# A nanobody on the strands of ribosomal protein uS17

The target was small ribosomal subunit protein uS17 of Ureaplasma parvum serovar 3: MERSRRKVLEGLVVSDKMQKTVVVSVETKSKHPIYRKLVISHKKYHAHNDNDDAKVGDLVEITETRPLSATKNWRVSKILERAR

The starting binder was a 121-residue nanobody: QVQLVETGGGLVQPGGSLRLSCTASGFTSRVSYWHWVRQAPGKGLEWLSGIYSTTNRRFYADSVKGRFTISRDNAKNTLYLQMNSLQPDDTAVYFCAKEELTETDDDRVYWGQGTQVTVSS

Computed backbone of the complex, before any changes:
């Protein structure tokens, strides 16, 4: 595989209600308005979910899908830890 | 009725240890992110640590990394903070917070009443 510029992110599945798609919440570092200091917050990504394998609560790796014409997308590339 | 109740605060000497607990009740079955936050006298809130409700992914502020350990017991709906090597600068009211993670950016955050930790000789 040649060198790839696709981004890889780690996050928690927060919704699996759509077929073949999960919503993944990815940690970000930001200044929270209430805390006034560096805090961890979350950004939401829609990711393709092959065979509906990833479920709410799973920790997953998502990989940017390179060539979508009008829209960039993500896909679940690994399930790192199943929810317990 | 959603509630978070912190316990375990108190007076401790420098170098000592305390374990804080936070018991949740009334929460729905949703994916969440637990927080510990503190407020020292005359200062703003300082985020300390977080843990997801469904996995063991944990996060720490640099100021407490190595000294504090976050954990949870889902069967008891309880969050813990083990605090070691405490120093006078750790004196604060410590708050538990729980963030319900949703599929949108409109996450809801619930707060406990806080528990006082005082580190003094």
């Amino acid at each position: 595989m040649e060198r790839s510029r696709r981004k890889v992110l780690e996050g928690l599945v927060v919704s699996d209600k759509m077929q073949k798609t999960v919503v993944v919440s990815v940690e970000t570092k930001s200044k929270h308005p209430i805390y006034r200091k560096l805090v961890i917050s979350h950004k939401k990504y829609h990711a393709h979910n092959d065979n509906d394998d990833a479920k709410v609560g799973d920790l997953v790796e998502i990989t940017e899908t390179r060539p979508l014409s009008a829209t960039k997308n993500w896909r679940v590339s690994k399930i790192l830890e199943r929810a317990r | 009725q959603v509630q978070l109740v912190e316990t375990g605060g108190g007076l401790v000497q420098p170098g000592g240890s305390l374990r804080l607990s936070c018991t949740a009740s009334g929460f729905t079955s949703r994916v969440s992110y637990w927080h510990w936050v503190r407020q020292a006298p005359g200062k703003g809130l300082e985020w300390l640590s977080g843990i997801y409700s469904t996995t063991n992914r944990r996060f720490y502020a640099d100021s407490v990394k190595g000294r504090f350990t976050i954990s949870r017991d889902n069967a008891k709906n309880t969050l813990y903070l083990q605090m070691n090597s405490l120093q006078p600068d750790d004196t604060a009211v410590y708050f538990c917070a729980k963030e319900e993670l949703t599929e949108t950016d409109d996450d809801r955050v619930y707060w406990g009443q806080g528990t006082q930790v005082t580190v003094s000789s």

The site lay mostly on the target's strands. The binder's CDR1 met target L12 and H42, its CDR2 reached target E10, L12, G57 and the C-terminal stretch from E81, and its CDR3 lay against target S15, V23, H42 and K44. Numbering is sequential along each chain rather than by an antibody scheme, and all substitutions are in the binder.

Every structure was predicted, and every effect reflects a computed assessment of the interface, not a measurement.

## The CDR2 side

Once F59V was introduced, the binder was predicted to be neither tighter nor weaker than the starting design, which remained the current lead. Binder F59 had only grazed target E27, and valine found no steady partner, so the ring apparently contributed little.

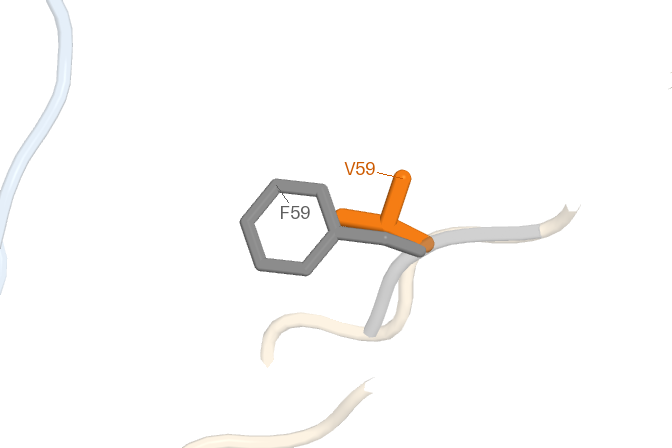
F59V, with the old side chain (gray) overlaid on the new pose (orange); target residues, blue in other close-ups, are too distant to be drawn. These views use one predicted model apiece and draw its polar contacts as dashes; the text counts only contacts that most of the models share.

T55V rendered the binder more potent in the prediction, and this variant became the current lead. Threonine had rested against target E81 alone, whereas valine also reached target L12 and L59. Exchanging a hydroxyl for a methyl group hardly alters size, so the gain probably came from a better nonpolar match to the leucines.

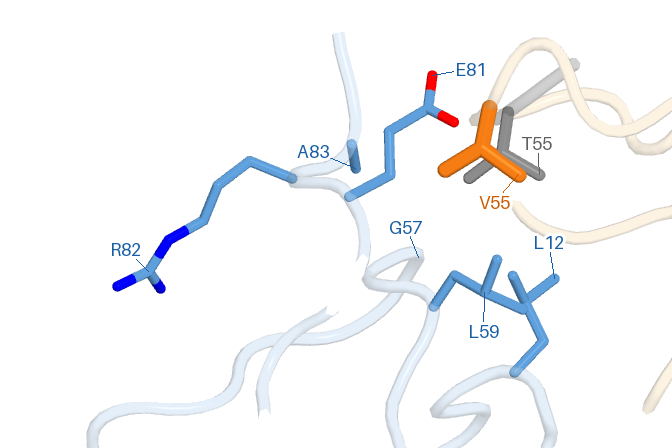
T55V among target L12, G57, L59 and E81.

## CDR1 and CDR3, from target V56 to K44

Predicted affinity after V31F/D107F stood far below that of the current lead. Binder residue 31 moved from target L12 to V56 and G57, while residue 107 traded its salt bridge with target K44 for packing along target I40, S41 and H42. Binder Y33, W47 and T102 lost contacts with target H42, I40 and K44, respectively, and binder E99 approached the like charge of target E27. Although binder R57 gained a backbone hydrogen bond to target E81, one or both rings seem to have unsettled the wider interface.

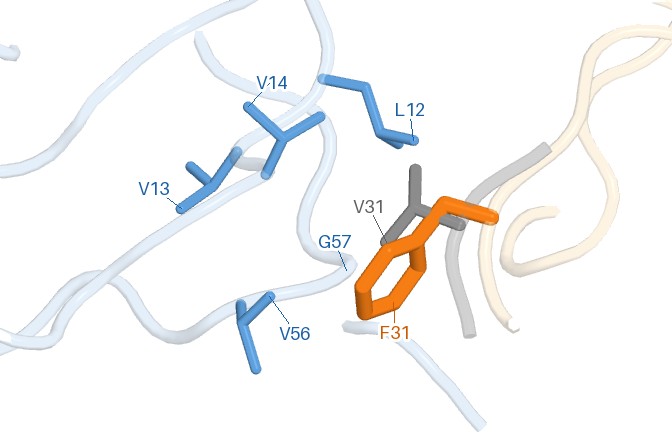
V31F beside target L12, V14, V56 and G57.

The V31L/E99T variant looked like an improvement in the model and became the current lead. Leucine lay against target V14 and V56, where valine had touched L12, and threonine packed against target H42, to which glutamate had hydrogen-bonded. Binder R57 added a backbone hydrogen bond to target E81 and binder F59 met target E10, while binder E103 left target V23. Longer hydrophobic reach and removal of an acid near target E27 are both plausible causes, which this pair could not separate.

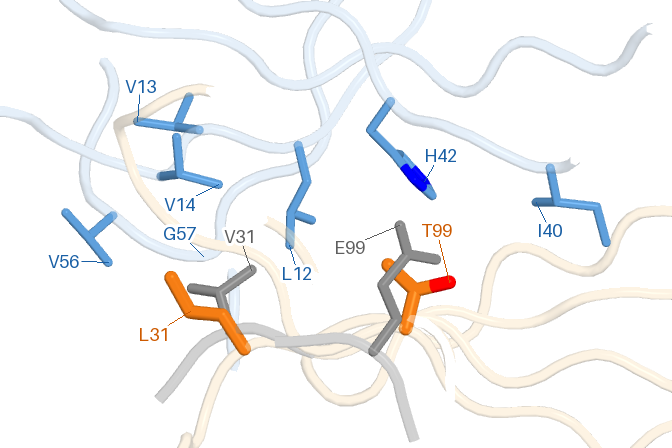
V31L/E99T with target L12, V14, I40, H42 and V56.

## Around target E10 and K44

With R57Y/F59W in place, modelled binding became neither tighter nor weaker, and the current lead was kept. Tyrosine lost arginine's salt bridge to target E10 but retained the packing against target L59 and the backbone bond to target E81. Binder residue 59 shifted from target E10 to L59, and binder V37 met target L38. Either the new packing compensated or the salt bridge was worth little.

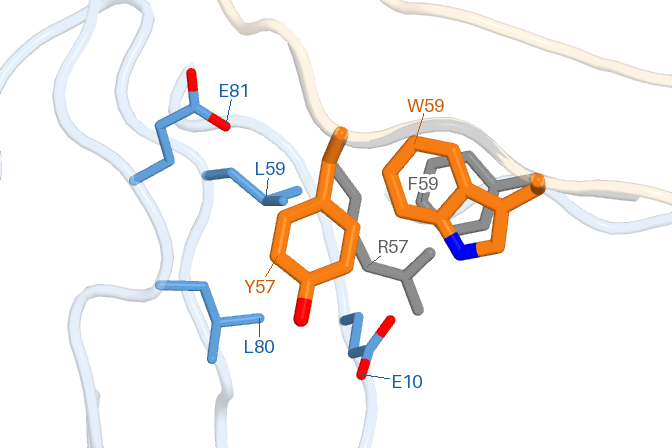
R57Y/F59W near target E10, L59, L80 and E81.

D105G left the binder's predicted potency about the same and was not retained. Aspartate and glycine both merely brushed target K44, so there was no established charge pair to lose.

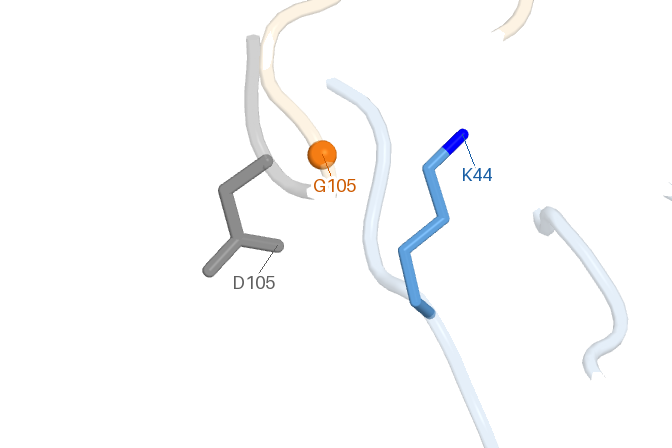
D105G next to target K44.

Computed affinity after D105E stood level with that of the current lead, which stayed in place. The longer glutamate turned a glancing contact into packing against target K44 and a hydrogen bond to its backbone. The contacts do not explain why this brought no benefit.

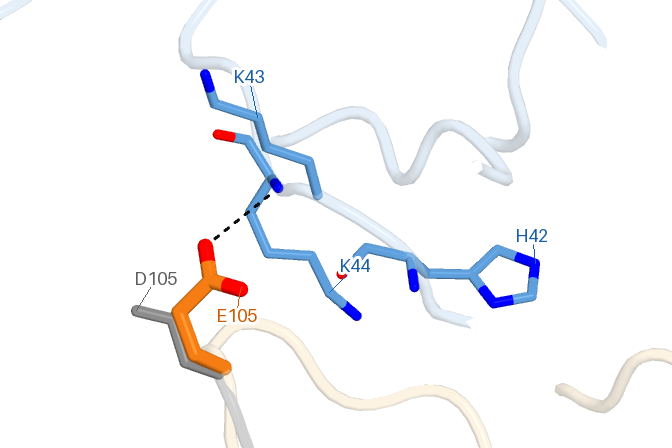
D105E with target H42, K43 and K44.

## CDR1 opposite target E27 and V56

The Y33K variant looked like a step forward in predicted binding and became the current lead. Tyrosine had hydrogen-bonded to target E27 and packed against both it and H42. Lysine gave up H42 but lay along E27 and formed a salt bridge with it, while binder V37 gained contact with target L38. Pairing with the acid presumably outweighed the nearby positive charge of target K29.

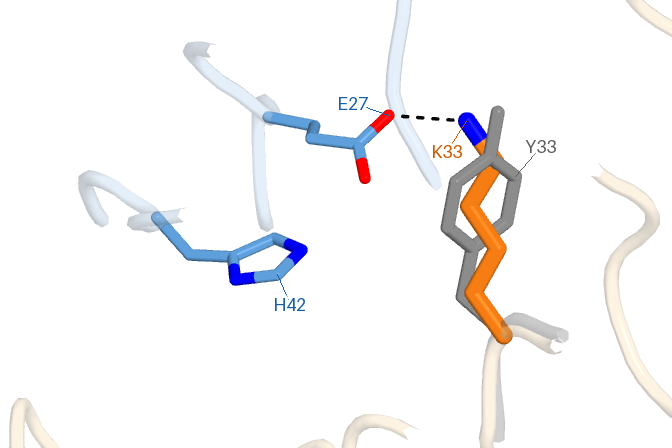
Y33K with target E27 and H42.

Once R30S was introduced, the binder was expected to hold about as tightly as before, and the substitution was set aside. Arginine had only skimmed target V56 and serine made no lasting contact, as befits a peripheral position.

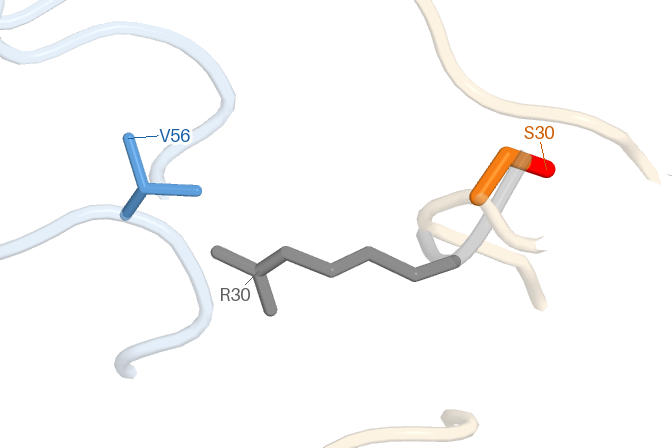
R30S near target V56.

## Across the face, from target L59 to H42

V55T/T99E rendered the binder less potent in the model than the current lead. Both substitutions restored starting residues. T55 kept target E81 but lost target L59, and E99 regained its hydrogen bond to target H42 while sitting close to the negative charge of target E27. The earlier single substitution at 55 suggests that lost nonpolar packing mattered; repulsion at 99 may have added to the cost.

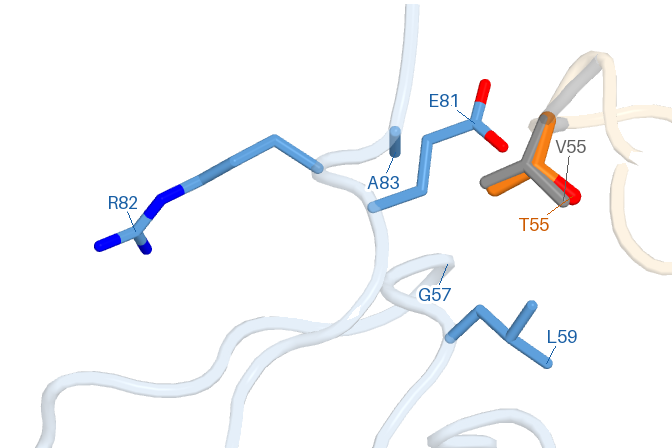
V55T among target G57, L59, E81 and A83.

Predicted affinity after L31I/T99R matched that of the current lead, and neither substitution was kept. Isoleucine held target V56 but not V14, while arginine stayed against target H42 and hydrogen-bonded to the backbone of target I40. Binder L101 and E103 picked up target V14 and V23, whereas binder H35, L45 and F59 lost target I40, L38 and E10, respectively. These shifts may have cancelled.

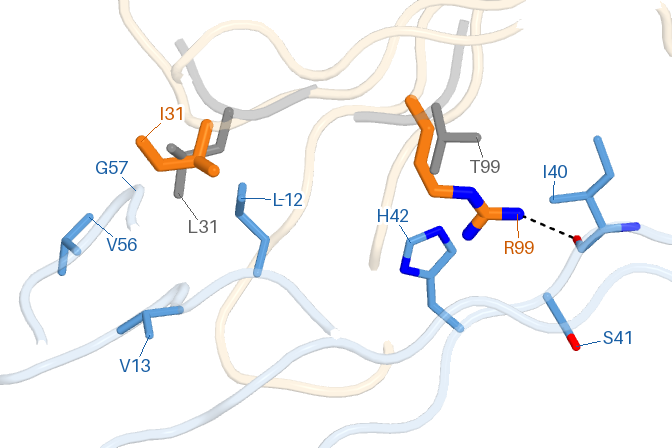
L31I/T99R with target L12, I40, H42 and V56.

The R57L variant looked like an even trade in the prediction and was not adopted. Leucine preserved the packing against target L59 and the backbone bond to target E81, suggesting that the lost salt bridge with target E10 was dispensable.

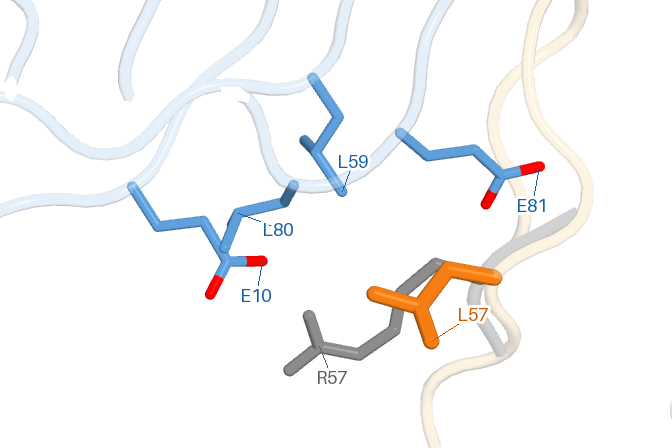
R57L near target E10, L59, L80 and E81.

Once V55G was introduced, the nanobody became a weaker predicted binder than the current lead. Valine had covered target L59 and E81, but glycine scarcely reached E81. Binder T54 also lost its backbone bond with target R84, although binder L31 gained target L12. Removing the side chain probably cost nonpolar packing and may have loosened the loop.

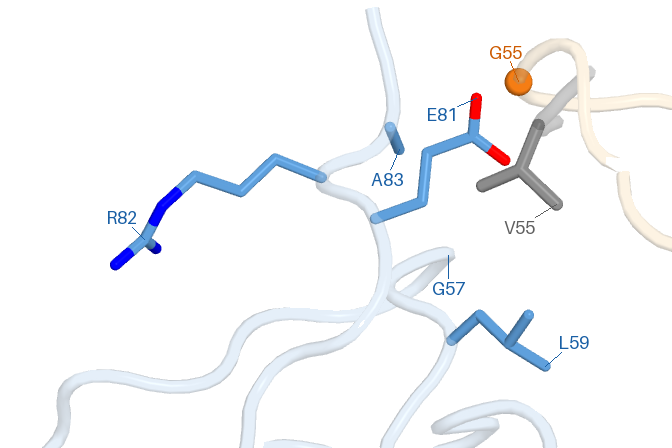
V55G among target G57, L59, E81 and A83.

L31V/L101S rendered the binder far less potent in the model than the current lead. Residue 31 withdrew from target V14 and V56 to L12. Serine at 101 lost leucine's packing against target H42 and only grazed target V14 and S25. Binder R57 lost its backbone bond to target E81 and binder F59 left target E10, while binder E103 regained target V23. Shrinking two hydrophobic side chains is a likely cause, though neither was tested alone.

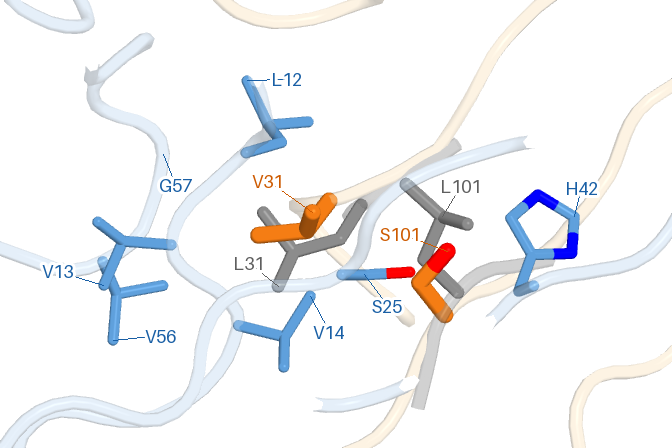
L31V/L101S with target L12, V14, S25, H42 and V56.

## Polar contacts of CDR2 and CDR3

Expected affinity after L31I/N56T stood level with that of the current lead, which was retained. Isoleucine again kept target V56 without V14, and binder F59 lost target E10. Threonine preserved residue 56's backbone bond to target E81 and added a side-chain hydrogen bond to it, perhaps offsetting the lost packing.

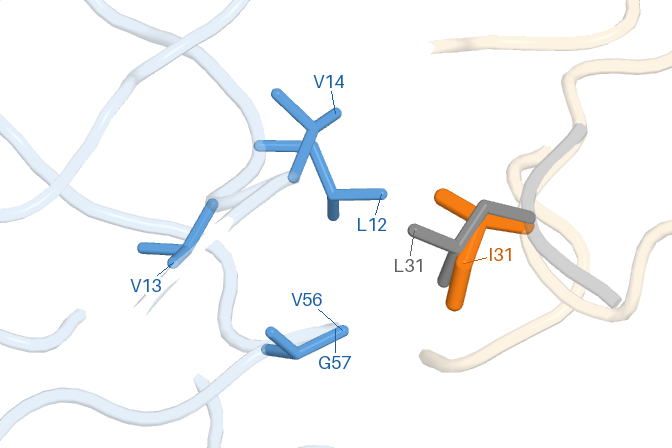
L31I beside target L12, V14, V56 and G57.

The D107E variant looked neutral in the prediction and was not carried forward. Both acids packed against target H42 and formed a salt bridge with target K44, so the extra length was apparently tolerated, even though binder T102 lost its backbone bond to that lysine.

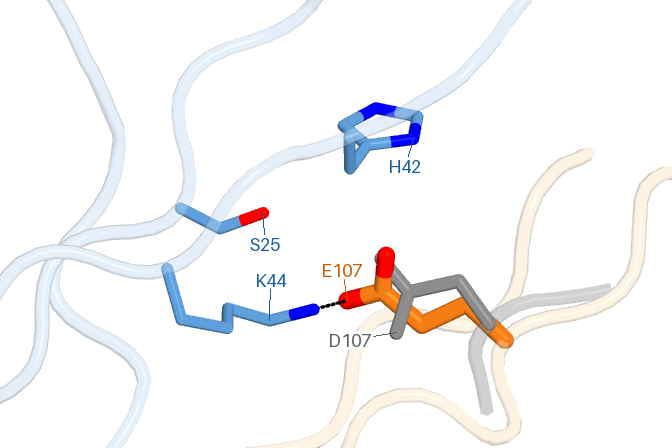
D107E with target S25, H42 and K44.

With R57N introduced, predicted binding became neither tighter nor weaker, and arginine stayed. Asparagine gave up the salt bridge to target E10 but kept the backbone bond to target E81 and the contact with target L59, which binder F59 now also touched. Backbone bonding can survive a change of side chain, which may explain this position's tolerance.

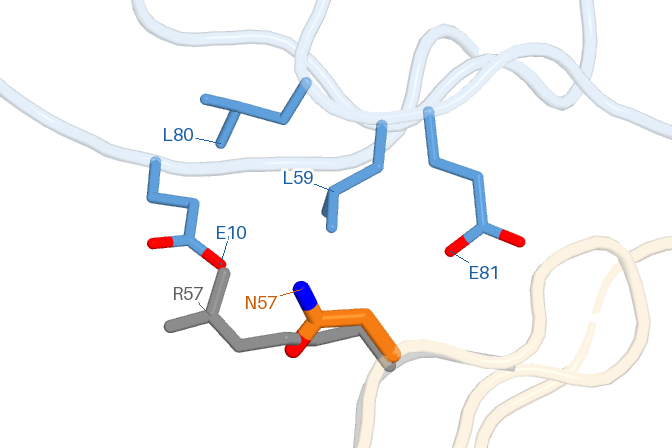
R57N near target E10, L59, L80 and E81.

T104G rendered the binder neither more nor less potent in the model and was not kept. Glycine made the same backbone hydrogen bond to target K44, implying little role for the threonine side chain. A new hydrogen bond from binder H35 to target E27 brought no evident gain.

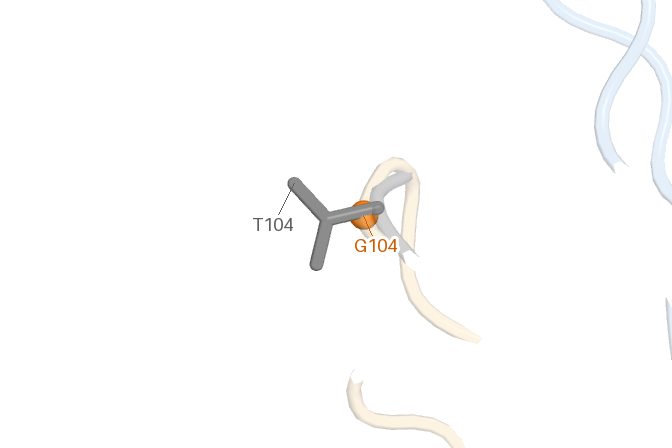
T104G, with no target residue close enough to be drawn.

## The interface as a whole

The best design carried V31L/Y33K/T55V/E99T. Its interface was modelled with confidence, and its predicted binding was far better than that of the starting design.

Its sequence was: QVQLVETGGGLVQPGGSLRLSCTASGFTSRLSKWHWVRQAPGKGLEWLSGIYSTVNRRFYADSVKGRFTISRDNAKNTLYLQMNSLQPDDTAVYFCAKTELTETDDDRVYWGQGTQVTVSS

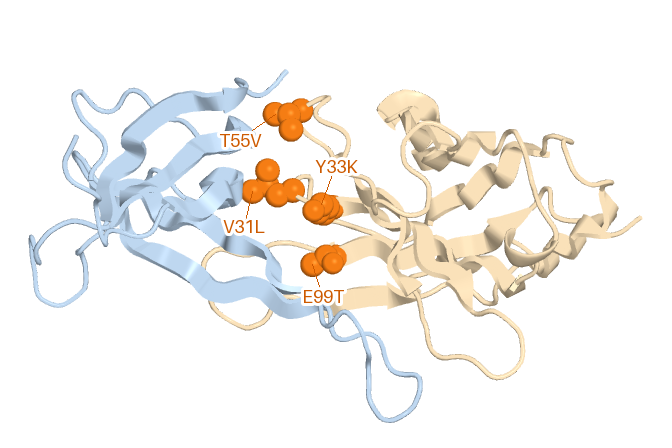
The final complex, with the target pale blue, the binder pale orange and the side chains that differ from the start as orange spheres.

The predictions favored a binder that met this target with aliphatic packing and well-placed charges. The clearest preferences were for a small hydrophobic side chain, valine, at binder 55 against target L59, and for lysine at binder 33 opposite target E27. Paired substitutions suggested, less firmly, leucine or isoleucine at 31 against target V56, leucine at 101 against target H42, and a non-acidic residue such as threonine at 99. Either acid served at 107 opposite target K44.

Binder positions 30, 57, 59, 104 and 105 tolerated the substitutions tried, with 57 and 104 keeping their backbone hydrogen bonds. The predictions disfavored threonine or glycine at 55 and, most strongly, phenylalanines at 31 and 107 together or the joint shortening of the leucines at 31 and 101.